# Substitutions in a minibinder against a Micromonosporaceae GntR family regulator

The target was a GntR family transcriptional regulator from Micromonosporaceae.

Target sequence, possibly a single domain of the protein: MHAIETAIESGELKPGDRLPSTAQLSDQYDCSPPTVRQALSRLQERGVLQGHQGRGVYVTEAPK

Starting minibinder sequence: SSMAEIRRYQEKGETNAEMIEGDLEYLQKKHPGDKTLAAIARKGDAVAKEFLKIVDDIAAGKLSRKEQKAKLEKVLDKFEAIMAELDAADARLN

Predicted complex (target, then binder):
Amino acid sequence: MHAIETAIESGELKPGDRLPSTAQLSDQYDCSPPTVRQALSRLQERGVLQGHQGRGVYVTEAPK
Amino acid sequence: SSMAEIRRYQEKGETNAEMIEGDLEYLQKKHPGDKTLAAIARKGDAVAKEFLKIVDDIAAGKLSRKEQKAKLEKVLDKFEAIMAELDAADARLN
């Protein structure tokens, strides 16, 4: 759980980077889709990730 | 504050809509022509349209804060249901 959050957050992704889909991340980290979605939801709630119509889910440019 | 809560709900909806769209794109590529995924896609489009209408109504000043919260909570529940349908379809197709 927190390992995947840490991996996503750890600096391999930079502000403005687009994330792979939940299903792609599930394959990449060998986690179930619900587990990945839970981690992404937590990151979004913390302001680390943001959805933007037509752009996908990405790492936020400006922390709040 | 209720203003911050409304903003958080809108941001969550935007993210949920994009997560669903990305998963459908990925899964439909893996399983071209699958009718269950197509049905889920149609439901997702309808919910996303409902979400955007709520956002427009909020921006137009048409909804009280209580109505904004209630409508956003309902559509977020619908997004959760669609994500559950996707997970079940993914498990069945693999």
């Amino acid at each position: 759980m927190h390992a995947i959050e840490t991996a996503i957050e750890s600096g391999e992704l930079k502000p403005g980077d687009r994330l792979p889909s939940t299903a792609q991340l599930s394959d990449q980290y060998d986690c179930s889709p619900p587990t990945v979605r839970q981690a992404l939801s937590r990151l979004q709630e913390r302001g680390v990730l943001q959805g933007h119509q037509g752009r996908g889910v990405y790492v936020t440019e400006a922390p709040k | 504050s209720s203003m911050a809560e409304i903003r958080r709900y809108q941001e969550k909806g935007e993210t949920n809509a994009e997560m669903i769209e990305g998963d459908l794109e990925y899964l439909q590529k893996k399983h071209p022509g699958d009718k269950t995924l197509a049905a889920i896609a149609r439901k997702g489009d309808a919910v996303a349209k409902e979400f955007l209408k709520i956002v427009d109504d909020i921006a137009a000043g048409k909804l009280s804060r209580k109505e904004q919260k209630a409508k956003l909570e309902k559509v977020l529940d619908k997004f959760e249901a669609i994500m559950a349908e996707l997970d079940a379809a993914d498990a069945r197709l693999n």

All structures and outcomes reported here were predicted by a model, and none was measured in an experiment.

## The target's strands and the surface beside them

Round 1 introduced Glu14Ser and Glu18Gln into the binder's first helix, and the variant came out ahead of the starting design in the prediction. Ser14 only grazed target Gly51, against which the glutamate had rested. Gln18 kept a hydrogen bond to the backbone of target Gly56 but gave up Gln53 and Gly54, and binder Lys12 lost its salt bridge to target Glu45. These losses did not explain the gain. The variant became the parent, the best design so far, on which further substitutions were made.

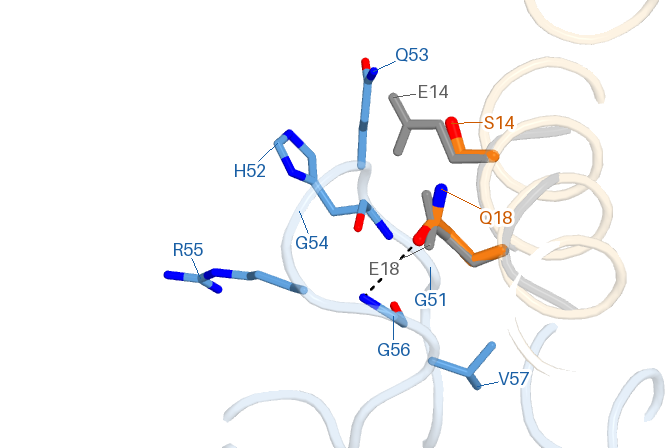
Glu18Gln and Glu14Ser beside target Gly51 to Val57, with old side chains in gray, new ones in orange and target residues in blue. Here and below, any dashes link polar atoms that lie close in one sampled model; the text goes by what most predictions agree on, which may be fewer bonds.

In round 2, Ser14Val, Gln18Asn and Leu27Met came out far behind the parent. The model could not place the variant reliably. The shorter asparagine may have fallen short of the target's Gly56 backbone, but its effect could not be separated from the others, and the parent was kept.

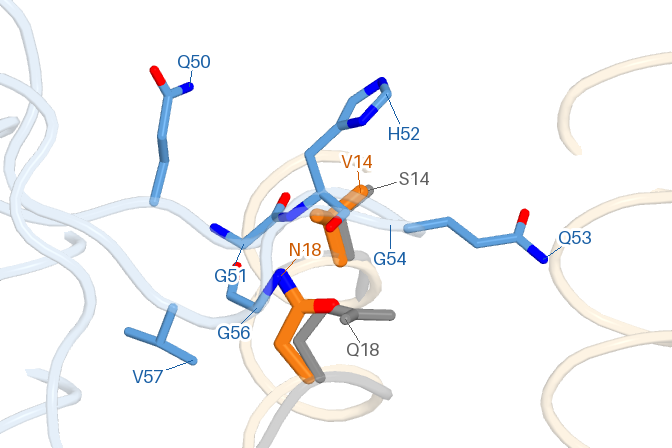
Gln18Asn and Ser14Val, overlaid on the parent's pose, near target Gly51, His52 and Gly56.

Round 3 tested Thr15Phe alone, which the calculation strongly favored. The threonine, in the first helix, had touched target Gln44 and Val57 and hydrogen-bonded to the Gly51 backbone. Phenylalanine gave up that bond but extended the contact to target Leu40, Leu49 and Gln50, and the bridge from binder Lys12 to target Glu45 returned. The ring probably filled a largely nonpolar hollow between the target's helix and strands. Phe15 was carried forward.

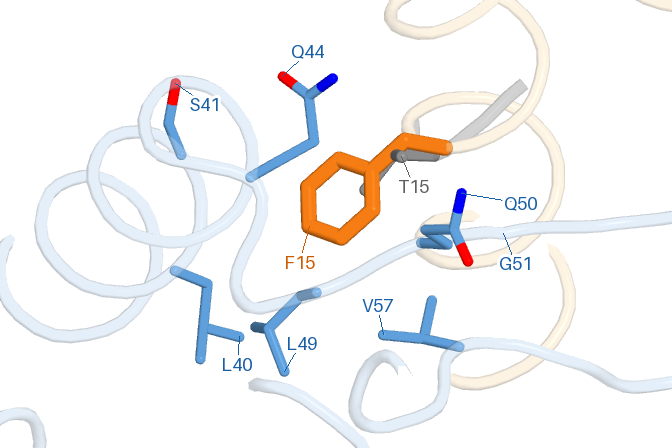
Thr15Phe among target Leu40, Gln44, Leu49, Gln50 and Val57.

## Target Arg37, the Leu40 hollow and the Thr22 helix

Asp87Tyr, in the binder's third helix, was disfavored in round 4. Tyrosine lay against target Pro33, Pro34 and Arg37 as aspartate had, but could not form its salt bridge with Arg37. Binder Asp23 lost its bridge to that arginine too, suggesting that the cost lay in depriving a positive charge of acidic partners. The substitution was not adopted in this round.

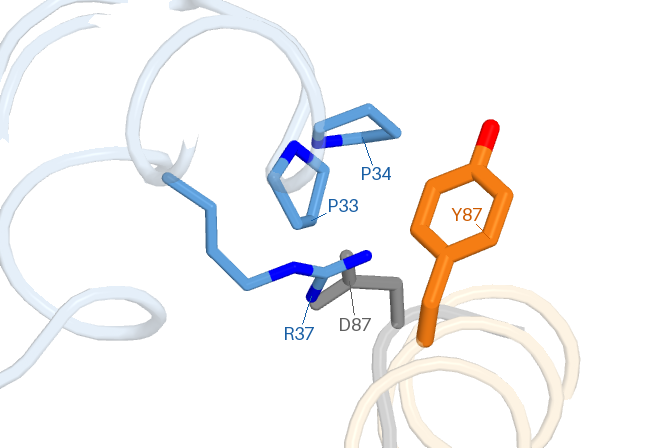
Asp87Tyr beside target Pro33, Pro34 and Arg37.

Round 5 combined Phe15Ala, Gln18Asp and Met83Arg, and fell far behind in the prediction. No dependable complex emerged. Alanine removed the ring from the hollow, and arginine put a positive charge where binder Met83 had touched target Arg37, so either could have contributed, as could the aspartate.

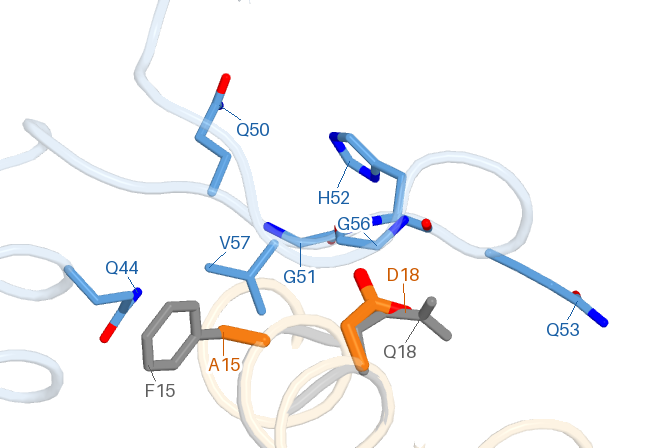
Phe15Ala and Gln18Asp, superimposed on the parent's pose, with target Gln44, Gly51, Gly56 and Val57.

The calculation also strongly disfavored Phe15Ala with Met19Asn in round 6, leaving the binder's position uncertain. Both original side chains had contacted target Leu40, and a small residue and a polar one presumably covered it poorly.

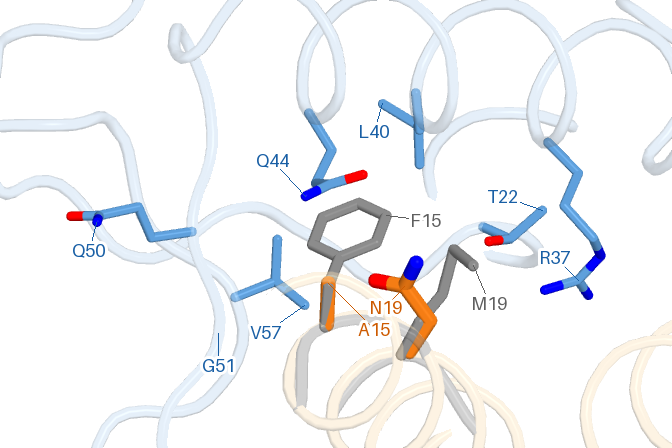
Phe15Ala and Met19Asn, laid onto the parent's pose, near target Arg37, Leu40, Gln44 and Val57.

Round 7 brought together Lys12Ile, Gln18Asp and Gly44Leu, which came out far behind. Ile12 lost the salt bridge to target Glu45, while position 44, in the binder's second helix, had no lasting target contact before or after. Asp18 hydrogen-bonded to the backbone of target His52, Gly54 and Gly56, but farther along the helix binder Asp23 and Tyr26 lost their bonds to target Ala23 and Asp27, respectively. Richer bonding at one site thus did not ensure a better design.

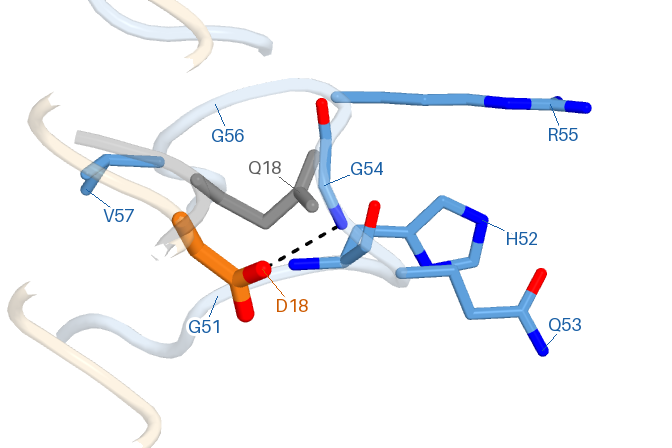
Gln18Asp against the target segment from Gly51 to Val57.

In round 8, Asp23Asn and Tyr26Arg were heavily disfavored, and the model settled on no clear arrangement. In the parent, binder Asp23 had bridged to target Arg37 and bonded to the backbone of Thr22 and Ala23 at the start of a helix, where a negative charge is generally well suited. Binder Tyr26 had covered target Ala23 and Gln24 and bonded to Asp27. Losing either the charge or the ring could have loosened this region.

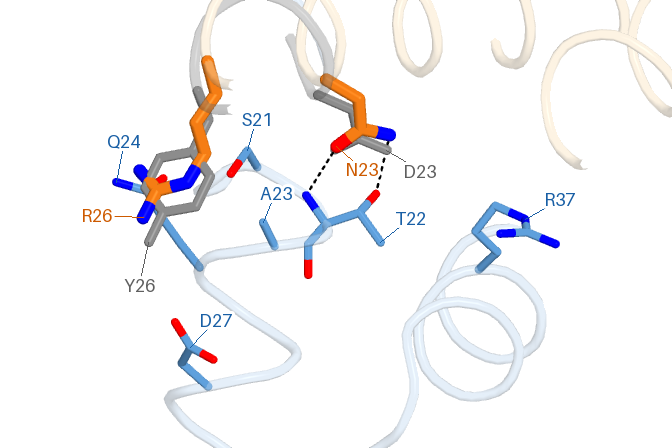
Asp23Asn and Tyr26Arg with target Thr22, Ala23, Gln24, Asp27 and Arg37.

Phe15Met, Gln18Lys and Asp23Ala left the round 9 variant far behind the parent. Its predicted placement was unreliable. The binder's contacts with the hollow, the Gly56 backbone and the Thr22 helix of the target had all been altered at once, so no single cause could be assigned.

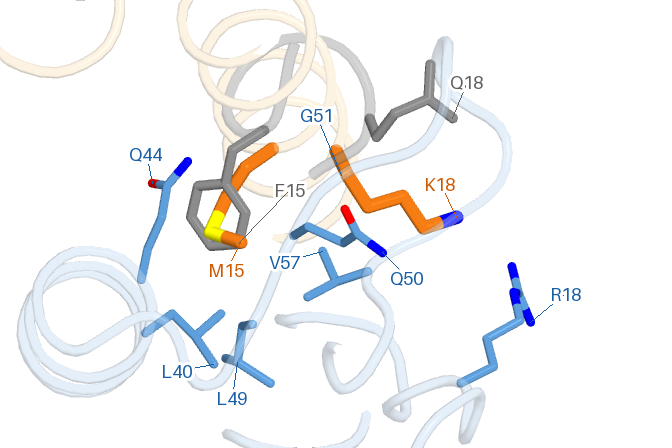
Phe15Met and Gln18Lys with target Leu40, Gln44, Leu49, Gly51 and Val57.

Round 10 tried Phe15Gln, Tyr26Thr and Asp90Val, a set that the calculation disfavored by a wide margin. It yielded no trustworthy complex. Binder Asp90 had only brushed the target, making the loss of the aromatic rings the likelier cause. The round 3 design remained the parent.

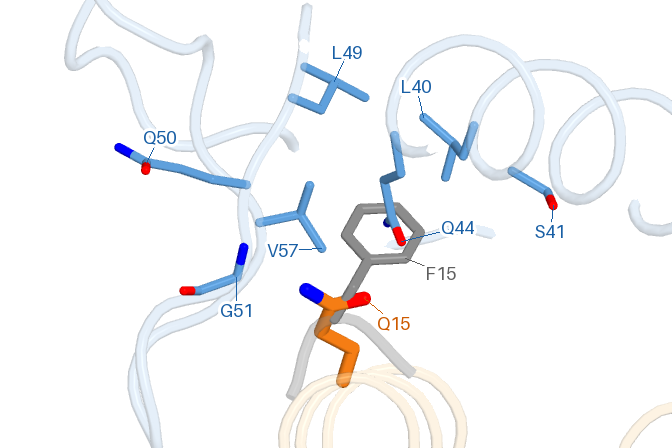
Phe15Gln among target Leu40, Gln44, Leu49 and Val57.

## The binder's first and third helices across the target face

In round 11, Ser14Glu, Asn16Asp and Asp87Tyr together came out ahead in the prediction. The restored Glu14 lay against target Gly51 and His52 and bonded to the Gln53 backbone. Asp16 formed a salt bridge with target Arg37, where asparagine had made no persistent contact, and Tyr87 rested on target Thr22 and Pro33. Binder Met19 gained target Ser21 and Thr22, although binder Lys12 left target Glu45 and approached the like-charged Arg37.

Asp87Tyr had been disfavored alone, so one plausible reading was that Asp16 took over the pairing with the arginine and made the tyrosine affordable. All three substitutions passed into the new parent.

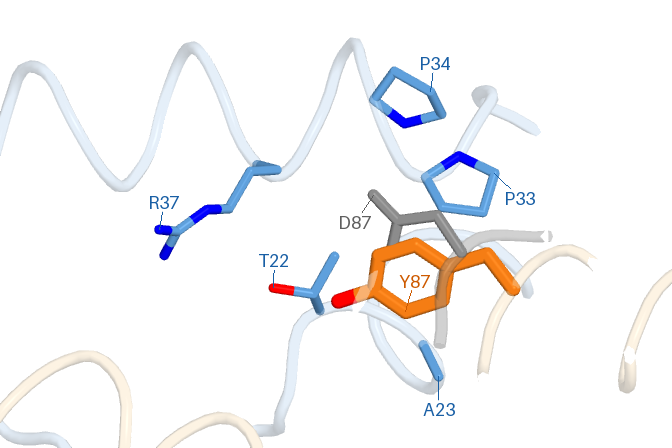
Asp87Tyr near target Thr22, Ala23, Pro33, Pro34 and Arg37.

Round 12 introduced Phe15Lys, Gln18Arg and Glu80Lys, and the variant fell far behind. The model found no convincing position for it. Lysine was probably a poor occupant of the hollow, and the charge reversal at binder position 80 would have turned a salt bridge with target Arg37 into a repulsion.

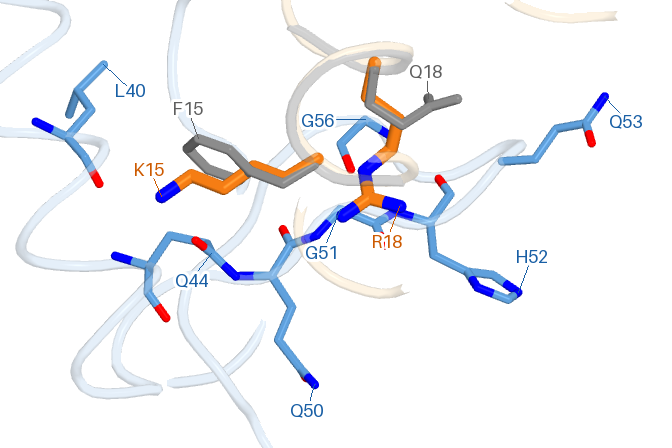
Phe15Lys and Gln18Arg, overlaid on the parent's pose, near target Leu40, Gln44, Gly51 and Gly56.

Glu14Asp, Lys30Asn and Met83Trp were strongly disfavored in round 13. With no reliable complex to inspect, only the parent's contacts offered clues. The shorter Asp14 may have missed the target's Gln53 backbone, Asn30 could not keep the salt bridge to target Asp27, and Trp83 may have crowded target Arg37.

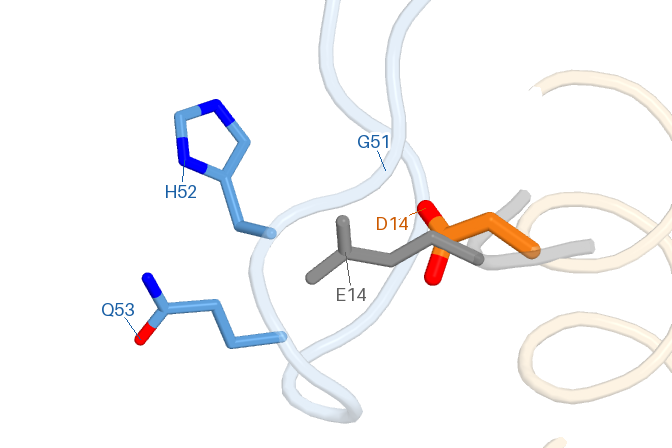
Glu14Asp beside target Gly51, His52 and Gln53.

Round 14 paired Glu11Asp with Met19Phe and came out far behind in the prediction. Binder position 11 only skimmed target Gln44 in either form. Phe19 kept target Leu40 and Val57 but exchanged Ser21 and Thr22 for Arg37. Binder Asp23 shifted toward target Thr22, losing its bonds to Ser21 and Ala23, and binder Tyr26 lost its bond to target Asp27. A rigid ring may have fitted this central site less well than flexible methionine.

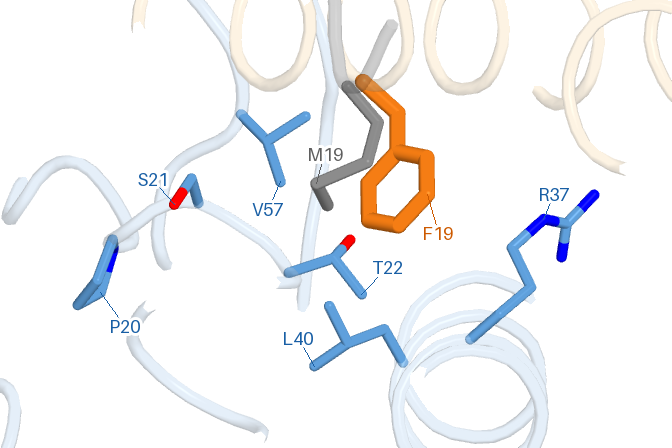
Met19Phe among target Ser21, Thr22, Arg37, Leu40 and Val57.

Phe15His, the sole substitution of round 15, was strongly disfavored by the calculation. The binder could no longer be placed with confidence. Histidine kept a flat ring but a smaller and more polar one, which suggested that the hollow lined by target Leu40, Leu49 and Val57 rewarded hydrophobic bulk more than ring shape alone.

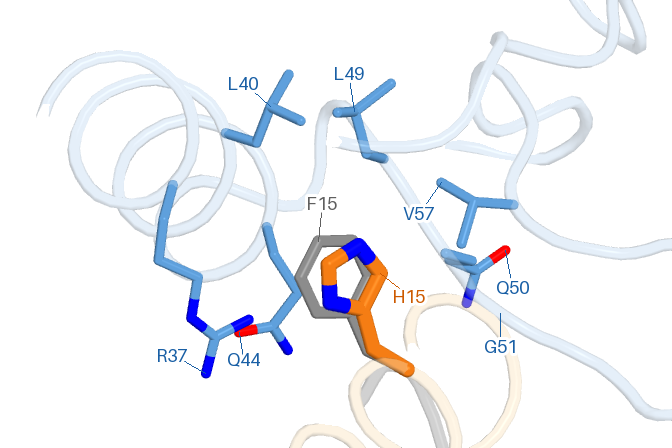
Phe15His, superimposed on the parent's pose, among target Leu40, Gln44, Leu49 and Val57.

## The surface from target Asp27 to Ser41

In round 16, Asp16Glu, Met19Val and Tyr26Trp fell far behind the parent, still the round 11 design. Glu16 preserved the charge but not the salt bridge to target Arg37, and Val19 scarcely reached target Thr22 and Val57. Trp26 stayed on target Ala23 and Gln24 without bonding to Asp27, which also lost its bridge to binder Lys30. Each substitution kept its chemical class, so side-chain length and shape appeared to matter.

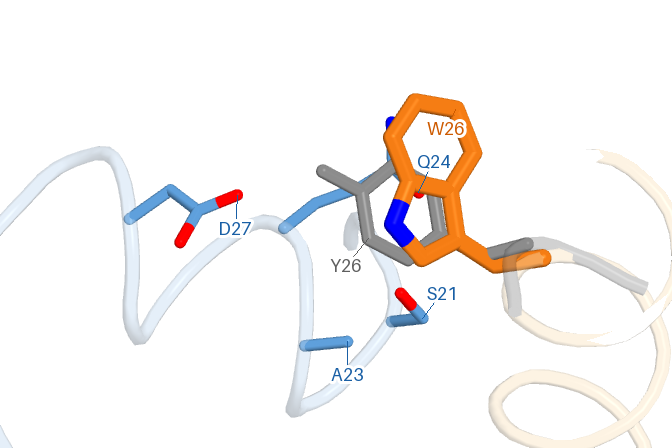
Tyr26Trp beside target Ser21, Ala23, Gln24 and Asp27.

Round 17 tested Lys12Leu, Asp16Tyr and Gln18Thr, which were heavily disfavored. The geometry of the complex was left unresolved. The replaced side chains had supplied polar links to target Ser41, Arg37 and Gly56, respectively, and any relief from removing the lysine near Arg37 was apparently outweighed.

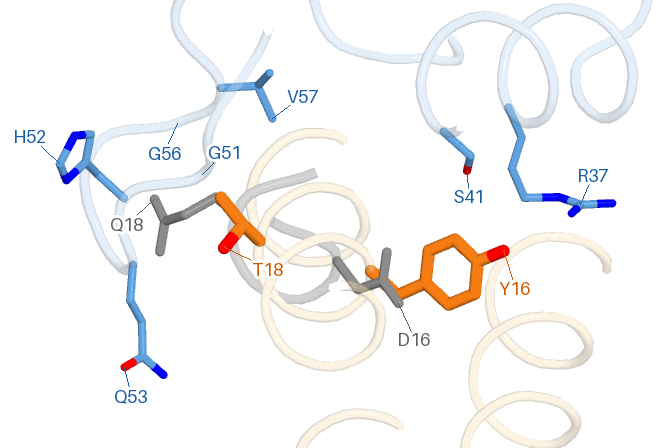
Gln18Thr and Asp16Tyr with target Arg37, Ser41, Gly51, His52 and Gly56.

Met19Ile and Leu27His came out far behind in round 18. Of the methionine's target partners, Ile19 kept only Val57, and His27 made just a glancing contact with target Ala23, where leucine had nestled. The bridge from binder Lys30 to target Asp27 also disappeared. Like valine, branched isoleucine probably lacked methionine's reach, though the histidine may have shared responsibility.

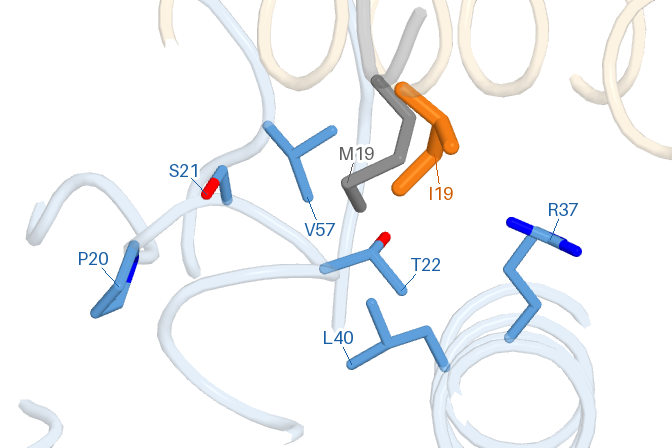
Met19Ile with target Ser21, Thr22, Leu40 and Val57.

Round 19 examined Asp16Tyr by itself, and the calculation strongly disfavored it. The salt bridge to target Arg37 gave way to a marginal contact with Ser41. Binder Phe15 lost target Leu49 while regaining Gln50, and binder Met19 lost target Ser21. Binder Lys12 recovered its bridge to target Glu45 without rescuing the design. This supported a role for the charge of Asp16, although tyrosine's bulk may also have interfered.

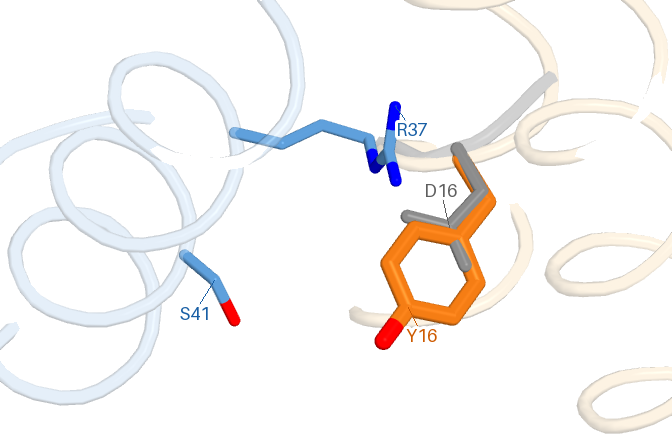
Asp16Tyr beside target Arg37 and Ser41.

## The interface as a whole

The best design overall was that of round 11, which came out far ahead of the start and had a confidently predicted interface. It carried Thr15Phe, Asn16Asp, Glu18Gln and Asp87Tyr, with position 14 back at its original glutamate.

Final sequence: SSMAEIRRYQEKGEFDAQMIEGDLEYLQKKHPGDKTLAAIARKGDAVAKEFLKIVDDIAAGKLSRKEQKAKLEKVLDKFEAIMAELYAADARLN

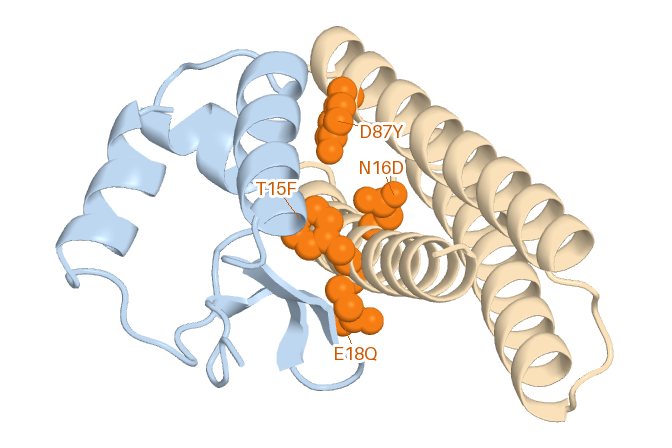
The whole final complex, with the target in pale blue, the binder in pale orange and side chains that differ from the start as orange spheres.

The predictions favored a binder whose first helix carried a nonpolar center flanked by polar contacts. The clearest preference was for phenylalanine at binder position 15, against target Leu40, Leu49 and Val57. Aspartate at 16, paired with target Arg37, also had support from a single substitution. Evidence from combined substitutions pointed less firmly to flexible methionine at 19, glutamine at 18 against the target's Gly56 backbone, aspartate at 23 at the start of the target's Thr22 helix, and Tyr26 and Lys30 facing target Asp27. From the binder's third helix, Glu80 and Met83 met target Arg37, while Tyr87 was favored only in the company of Glu14 and Asp16.

The predictions argued against exchanging Phe15 for any of the alternatives tried, even histidine, and against removing acidic partners of target Arg37 without replacement. Variants with a branched, aromatic or polar residue at binder position 19, a shorter or basic one at 18, or a new positive charge facing that arginine were likewise disfavored, although each of those changes was tested only alongside others.